# Mutating a minibinder against a Caudoviricetes ferritin/DPS domain-containing protein

The target is a ferritin/DPS domain-containing protein from Caudoviricetes.

Target sequence: MVTIQEETAVKMRSLLASLTVFYQKTHVYHWDLVGRSFNQLHAFFEELYNEAVKNTDAVAERLRQANIRTNLSLTEAVRLSGVEDDVSAESDEEMVTDLIRSLAILTALQTEIFMEANDANDYVTADLMTQLTKQADFNSWFLTSWKENR

Starting binder: MSELRKEFLKAFAEALEELFELRAKGASKEEMRKVFEEYKKELEEFSKDPELRKRVERLIFYLEVYVNQ

Predicted complex (target, then binder):
């Protein structure tokens, strides 16, 4: 039977909520995108929200392996999320800046969960956080490179 | 999540965003560390809240590791 520390599970639920808000935000930016970089960013934002869905499932299923319910309505997701429920960005540069900031928030949550899981010898949860952070690092590198070369 | 915790996460995200951009520009380790030390001072102010202290310490450590890579 999988065991996750209760303190860590609370933070994993916050991460799940944050990924949910990040998915919606990225999806909206995919719909509303305008500008010279439309083809490039439209495709990349699609990759981002599809990846967020897979990450949401991975986090939720890890909690379920430990017999922990997610109970994550949309209202609860907004309440628990570290990522802001704000899609007011209008330009491609504003959207990219907001997504970089959102990825940094996800990285912060994932790092804290990693350290707690590792301290508790919950190496599977720690490994999952490492995988998610590797993705966030790549996505952040893509978006910061775009900002520098736009 | 509490408002103070959200404020801390935003401050951390700003620090990490700037460090990401500096690395993408090819900034030296010395320049990266100088910026890190400035953010560390700002982030440490959140340790005055006992509930945040451990989180602040862990995330500052993450930034330190990041800049020394």
């Amino acid at each position: 039977m999988v065991t996750i520390q209760e303190e860590t599970a609370v933070k994993m639920r916050s991460l799940l909520a944050s990924l949910t808000v990040f998915y919606q935000k990225t999806h909206v930016y995919h719909w509303d995108l305008v500008g010279r970089s439309f083809n490039q960013l439209h495709a990349f934002f699609e990759e981002l929200y599809n990846e967020a869905v897979k990450n949401t499932d991975a986090v939720a299923e890890r909690l379920r392996q430990a017999n922990i319910r997610t109970n994550l309505s949309l209202t609860e997701a907004v309440r628990l999320s570290g990522v802001e429920d704000d899609v007011s960005a209008e330009s491609d540069e504003e959207m990219v800046t907001d997504l970089i900031r959102s990825l940094a928030i996800l990285t912060a949550l994932q790092t804290e969960i990693f350290m707690e899981a590792n301290d508790a010898n919950d190496y599977v949860t720690a490994d999952l956080m490492t995988q998610l952070t590797k993705q966030a690092d790549f996505n952040s590198w893509f978006l910061t490179s775009w900002k520098e070369n736009r | 999540m509490s408002e103070l915790r959200k404020e801390f996460l935003k401050a951390f995200a700003e620090a990490l965003e700037e460090l990401f951009e500096l690395r993408a520009k090819g900034a030296s380790k010395e320049e990266m560390r100088k910026v890190f030390e400035e953010y560390k001072k700002e982030l440490e102010e959140f340790s005055k809240d006992p509930e945040l202290r451990k989180r602040v310490e862990r995330l500052i450590f993450y930034l330190e590791v990041y800049v020394n890579q």

All structures here, and all shifts in binding, are computed predictions that no experiment has checked.

## K6D

K6D is computed to be unfavorable, so the starting design remains the parent. Lys6, on the binder's first helix, only grazes target Arg79 and Ser81, yet with aspartate there the binder has no reliable placement. Such light contacts do not explain the result.

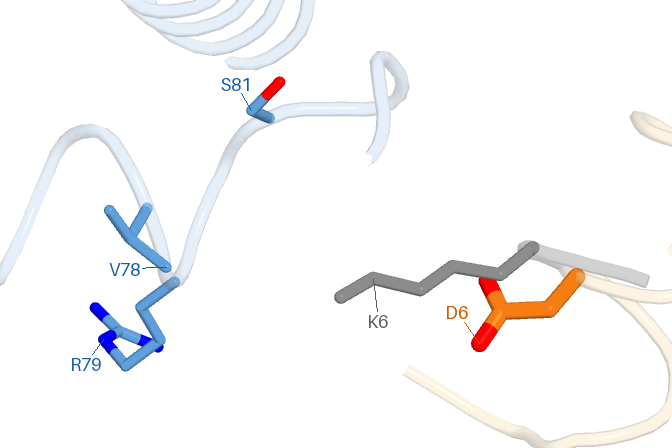
K6D near target Val78, Arg79 and Ser81, with the old side chain gray, the new one orange and target residues blue. These views use one predicted model apiece and draw its polar contacts as dashes; some don't hold up in repeat predictions, and the text doesn't count them.

## K10H + E21Q

This pair is expected to help and is carried forward. On helix 1, His10 trades the lysine's salt bridge to target Glu84 for a hydrogen bond. Gln21 gives up a salt bridge to target Lys147 but also takes a negative charge away from target Glu148, which may relieve repulsion. Binder Tyr62 gains a hydrogen bond to target Asp137. Neither mutation can be credited alone.

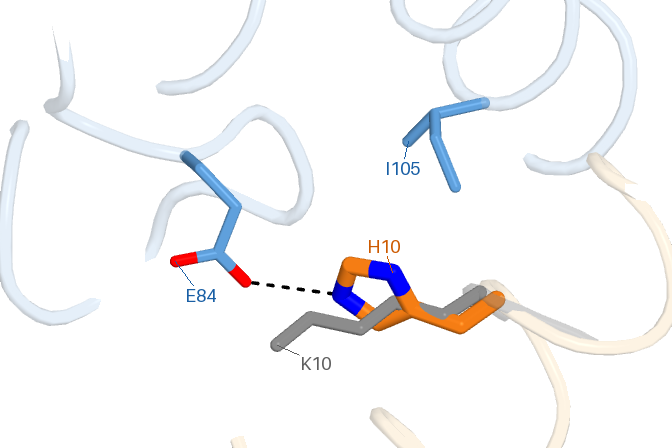
K10H beside target Glu84 and Ile105.

## R5K + H10K + A24E

Together these mutations are expected to hurt badly, and the parent stands. Binder Arg5 and Ala24 only brush the target, while His10 hydrogen-bonds to target Glu84. The candidate cannot be placed with confidence. Since Lys10 works in the starting design, I suspect the other mutations, particularly Glu24, which would bring an acid near target Glu148.

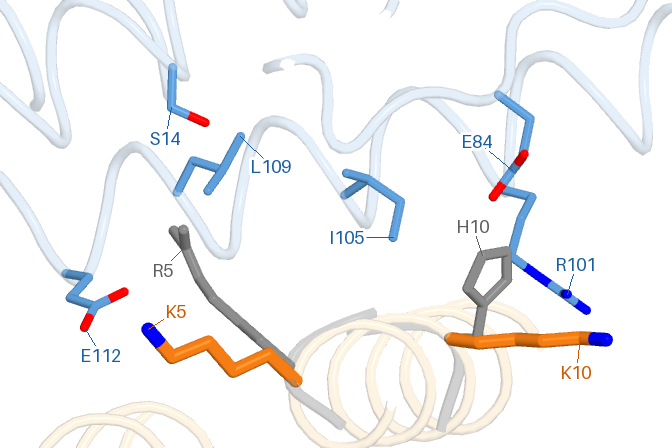
H10K and R5K laid onto the parent's pose, with target Ser14, Glu84, Leu109 and Glu112.

## F20R

F20R is computed to be favorable and gives a new parent. Phe20 on helix 1 lies against target Ser140 and Thr144. Arginine keeps the Ser140 packing, hydrogen-bonds to that serine and forms a salt bridge with target Asp137. This polar patch probably rewards a long side chain that can both pack and donate hydrogen bonds.

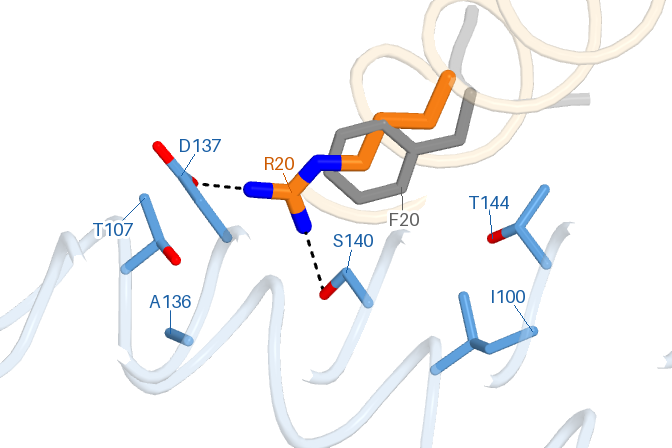
F20R with target Asp137, Ser140 and Thr144.

## L9V + F61M

The combination is computed to be strongly unfavorable and is dropped. Binder Leu9 rests on target Leu109, whereas the shorter valine meets target Ile105. On helix 3, Met61 loses the phenylalanine's faint contact with target Met115, and binder Met1 also lets go of target Arg79 and Gly82. Valine's short reach and lower helix propensity may contribute.

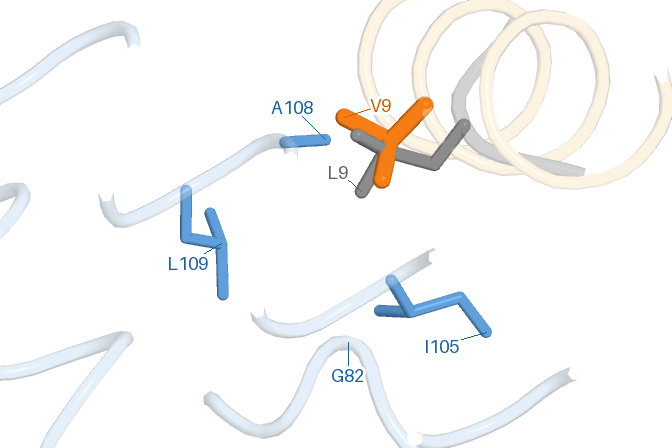
L9V among target Ile105, Ala108 and Leu109.

## K6R + L9A + L59Q

This candidate is expected to hurt greatly and is not kept. In the parent, Lys6 is peripheral, but Leu9 covers target Leu109, and Leu59 on helix 3 sits against target Ala108, Thr111 and Glu112. No dependable pose emerges afterward, plausibly because trimming one leucine and making the other polar weakens packing from both helices.

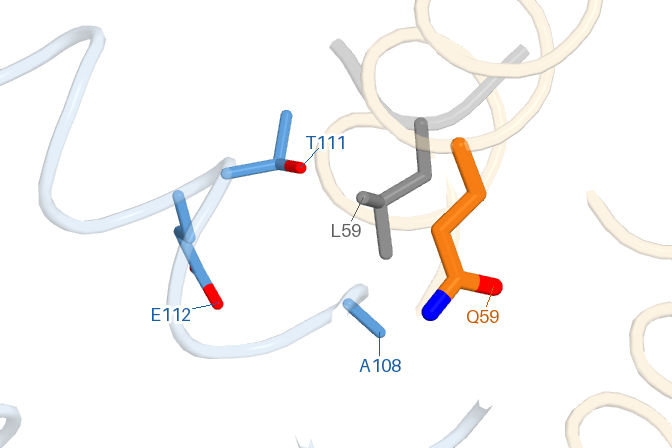
L59Q facing target Ala108, Thr111 and Glu112.

## M1P + E17R + R55H

These three are computed to be very unfavorable, leaving the parent in place. The new pose is uncertain, so only the old contacts offer clues. Binder Met1 makes a backbone hydrogen bond with target Arg79, while binder Glu17 and Arg55 form salt bridges with target Arg101 and Glu112, respectively. Arg17 could turn its attraction into repulsion, though the effects cannot be separated.

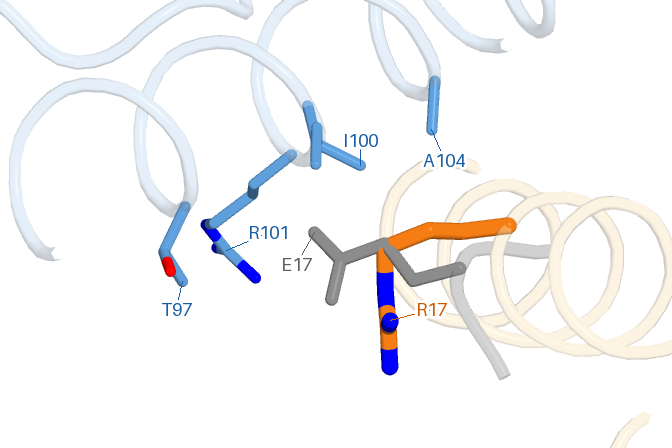
E17R near target Ile100, Arg101 and Ala104.

## L9D + E17Q

The pair is expected to hurt severely and is discarded. No convincing complex is modelled. Asp9 would press a charge against target Leu109 where leucine had packed, probably at a high desolvation cost, and Gln17 would forfeit the salt bridge to target Arg101.

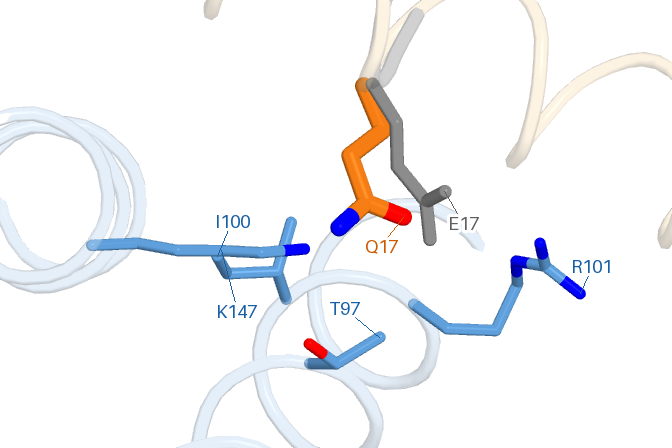
E17Q overlaid on the parent's pose, with target Thr97, Ile100 and Arg101.

## L59M

L59M is computed to be about neutral, so leucine stays. Methionine keeps the packing on target Ala108 and Thr111 and reaches target Met115 in place of Glu112. Elsewhere, gains and losses may cancel: binder Arg20 finds a hydrogen bond to target Thr107, for instance, while binder His10 loses its bond to target Glu84.

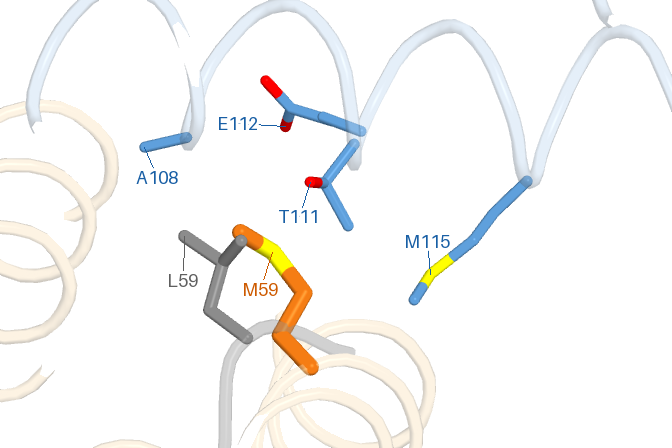
L59M with target Ala108, Thr111, Glu112 and Met115.

## A13H + R20Q + A24V

This set is computed to be highly unfavorable and is left behind. In the parent, Ala13 fits against target Ala104 and Ile105, Arg20 pairs with target Asp137, and Ala24 skims target Thr144. The candidate has no trustworthy pose. Crowding by His13 and the loss of Arg20's salt bridge are both plausible causes.

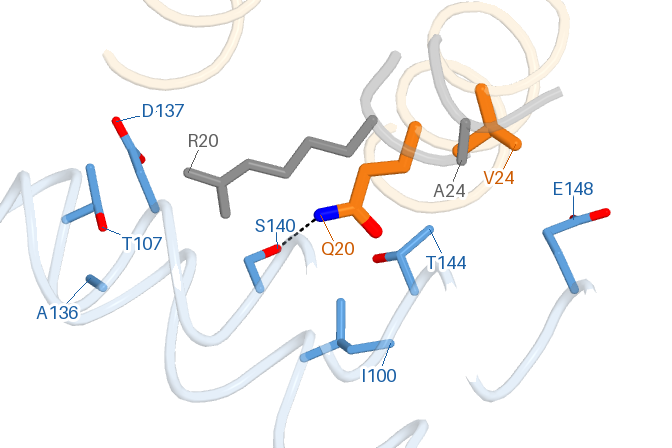
R20Q and A24V near target Asp137, Ser140, Thr144 and Glu148.

## E17I + K25R + Y62F

These mutations are expected to help, and all enter the parent. Ile17 surrenders the salt bridge and hydrogen bond to target Arg101 but packs across target Ile100, Arg101 and Ala104, a surface with plenty of aliphatic carbon. Arg25 forms a salt bridge with target Glu148, where lysine only packed. Phe62 lies on target Thr107 and Thr111 as tyrosine did. The gain belongs to the set.

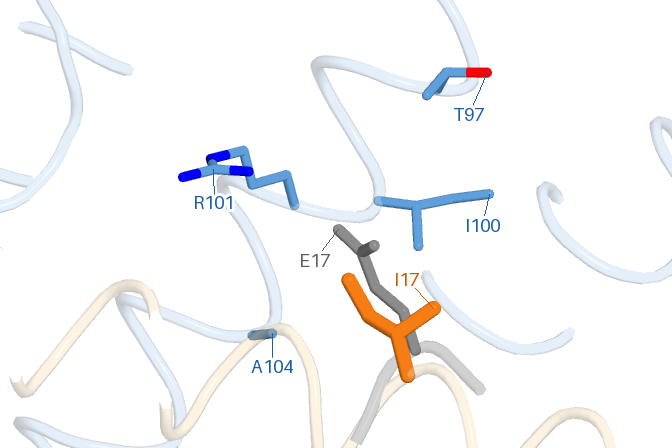
E17I against target Ile100, Arg101 and Ala104.

## L9M + R20Y + F62N

The trio is expected to hurt substantially and is not retained. It alters binder Leu9's packing on target Ile105 and Leu109, removes Arg20's charge from beside target Asp137, and takes Phe62's ring off target Thr107 and Thr111. With the resulting pose unresolved, I cannot say which matters most.

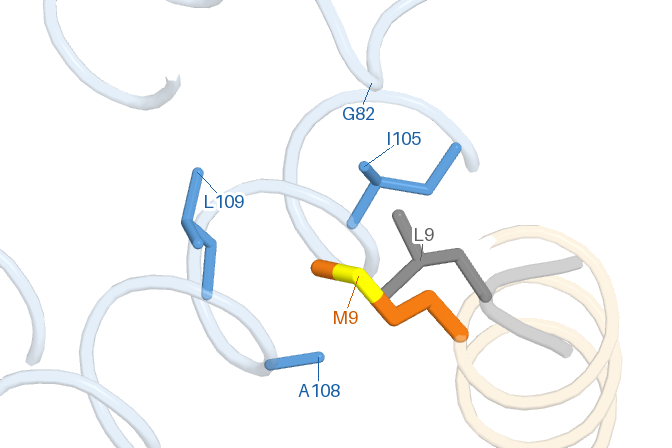
L9M beside target Ile105, Ala108 and Leu109.

## R55D

This charge reversal is computed to be strongly favorable and is carried forward. Arg55 on helix 3 pairs with target Glu112 but sits against the like charge of target Lys11. Aspartate forms a salt bridge with that lysine, and binder Arg5 takes over target Glu112. Relieving the Arg55 repulsion and rearranging the pairs apparently outweighs new like-charge approaches: Asp55 to target Glu112 and Glu116, and binder Arg58 to target Lys11.

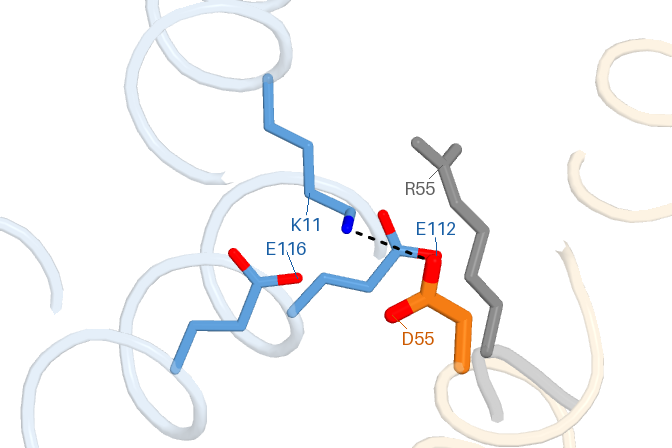
R55D among target Lys11, Glu112 and Glu116.

## A13Y

On its own, A13Y is expected to hurt a great deal, so alanine stays. Its methyl group on helix 1 nestles against target Ala104 and Ile105, and with tyrosine the binder finds no well-defined position. There is probably no room for a ring, which also fits the earlier His13 candidate.

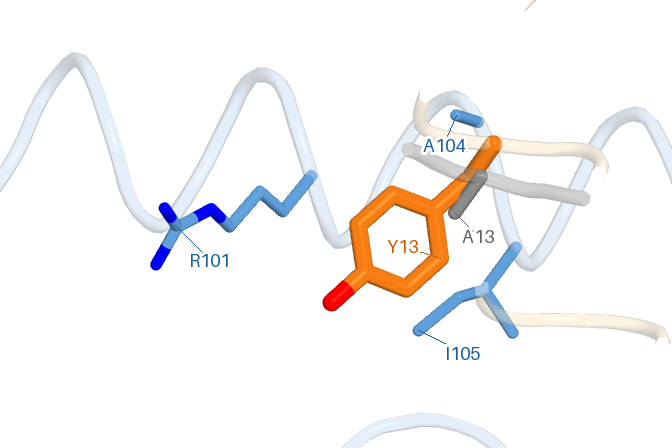
A13Y facing target Arg101, Ala104 and Ile105.

## E14D + A24V + V65S

Computed to be favorable, this candidate becomes the parent. None of the replaced residues has a persistent target contact. Now binder Asp14 forms a salt bridge with target Arg101, and Val24 reaches target Thr144 and Glu148, while binder Gln21 gains a hydrogen bond to that glutamate. Ser65 on helix 3 stays off the interface. The new helix 1 contacts are the likelier explanation, although no mutation is isolated.

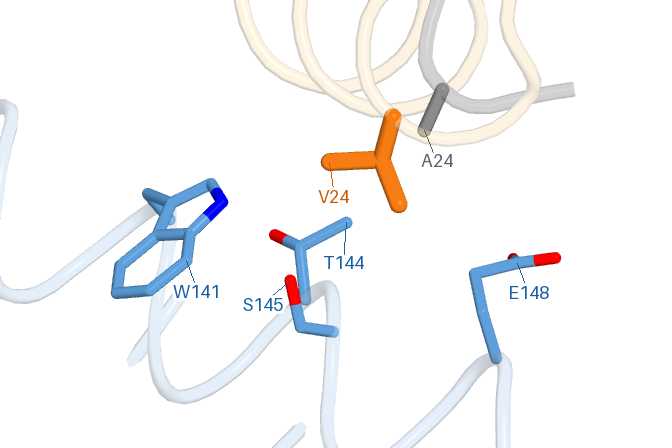
A24V with target Trp141, Thr144 and Glu148.

## M1I + F62A

Little change is expected from this pair, and the parent is kept. At the binder's N-terminus, Ile1 exchanges methionine's contact with target Gly82 for packing on target Leu80 and a backbone hydrogen bond to target Arg79. Ala62 loses most of the ring's contact with target Thr107 and Thr111. Either the effects offset each other or the ring contributes little.

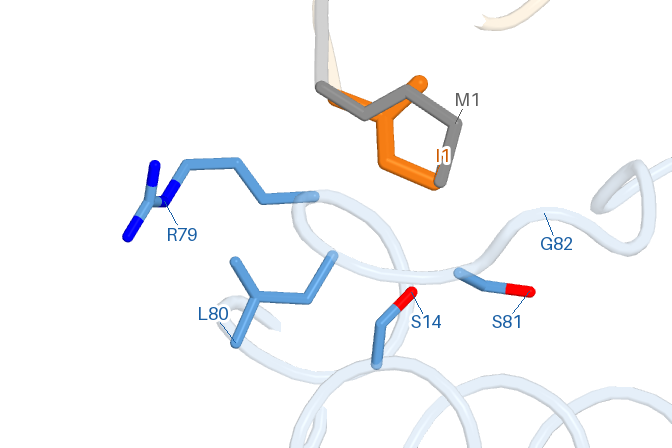
M1I near target Arg79, Leu80 and Gly82.

## L16Y + R20Y + D55A

This combination is computed to be roughly neutral and is not adopted. Binder Tyr16 lies on target Ala104 and Thr107, as leucine does. Tyr20 replaces arginine's salt bridge with hydrogen bonds to target Asp137 and the Trp141 backbone, and packs broadly out to target Thr144. Ala55 loses the salt bridge to target Lys11 but also escapes the nearby acids. Tyr20 can evidently be accommodated, which casts more suspicion on L9M or F62N in the earlier candidate containing it.

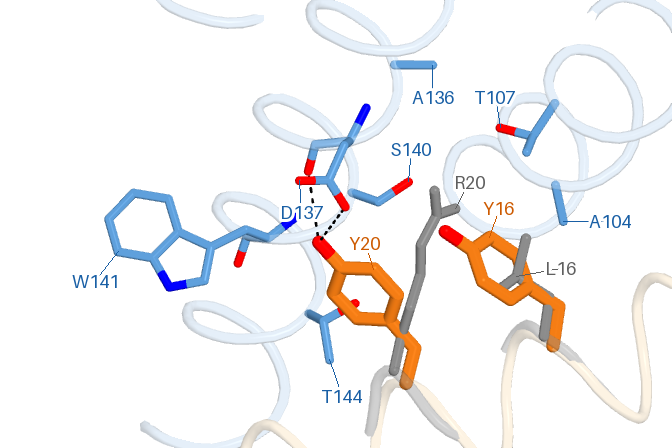
R20Y and L16Y with target Ala104, Thr107, Asp137, Trp141 and Thr144.

## The resulting design

The best design carries K10H + E14D + E17I + F20R + E21Q + A24V + K25R + R55D + Y62F + V65S. It is predicted to bind far better than the start, through a confidently modelled interface.

Final binder: MSELRKEFLHAFADALIELRQLRVRGASKEEMRKVFEEYKKELEEFSKDPELRKDVERLIFFLESYVNQ

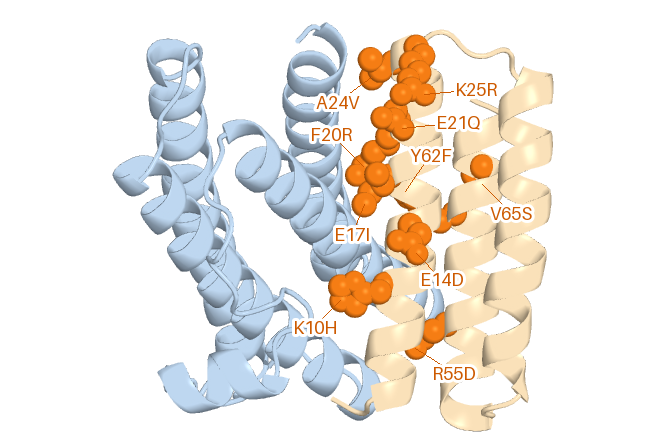
The final complex, with the target pale blue, the binder pale orange and side chains that differ from the start as orange spheres.

## What this target wants from a binder

The predictions favor a snug nonpolar center, with binder Leu9, Phe12, Ala13, Leu16, Ile17, Leu59 and Phe62 covering the target helix from Ile100 to Glu112. Position 13 should stay small. Position 59 accepts leucine or methionine, and the ring at 62 may be dispensable. Leucine is safest at 9, since every replacement fares much worse, though always alongside other mutations.

Around that center, the predictions favor matching the local charges. The clearest cases are aspartate in place of arginine at binder position 55, facing target Lys11, and arginine at 20, facing target Asp137 and Ser140, where tyrosine may also serve. Binder Arg5 and Arg58 answer the target's acidic stretch from Glu112 to Asp119. With support only from combined mutations, binder His10 suits target Glu84, binder Asp14 suits target Arg101, and binder Gln21, Val24 and Arg25 gather around target Glu148.

The predictions argue against bulk at binder position 13 and aspartate at 6 and, less certainly, against polar residues at 9 or 59, arginine at 17 and an acid at 24.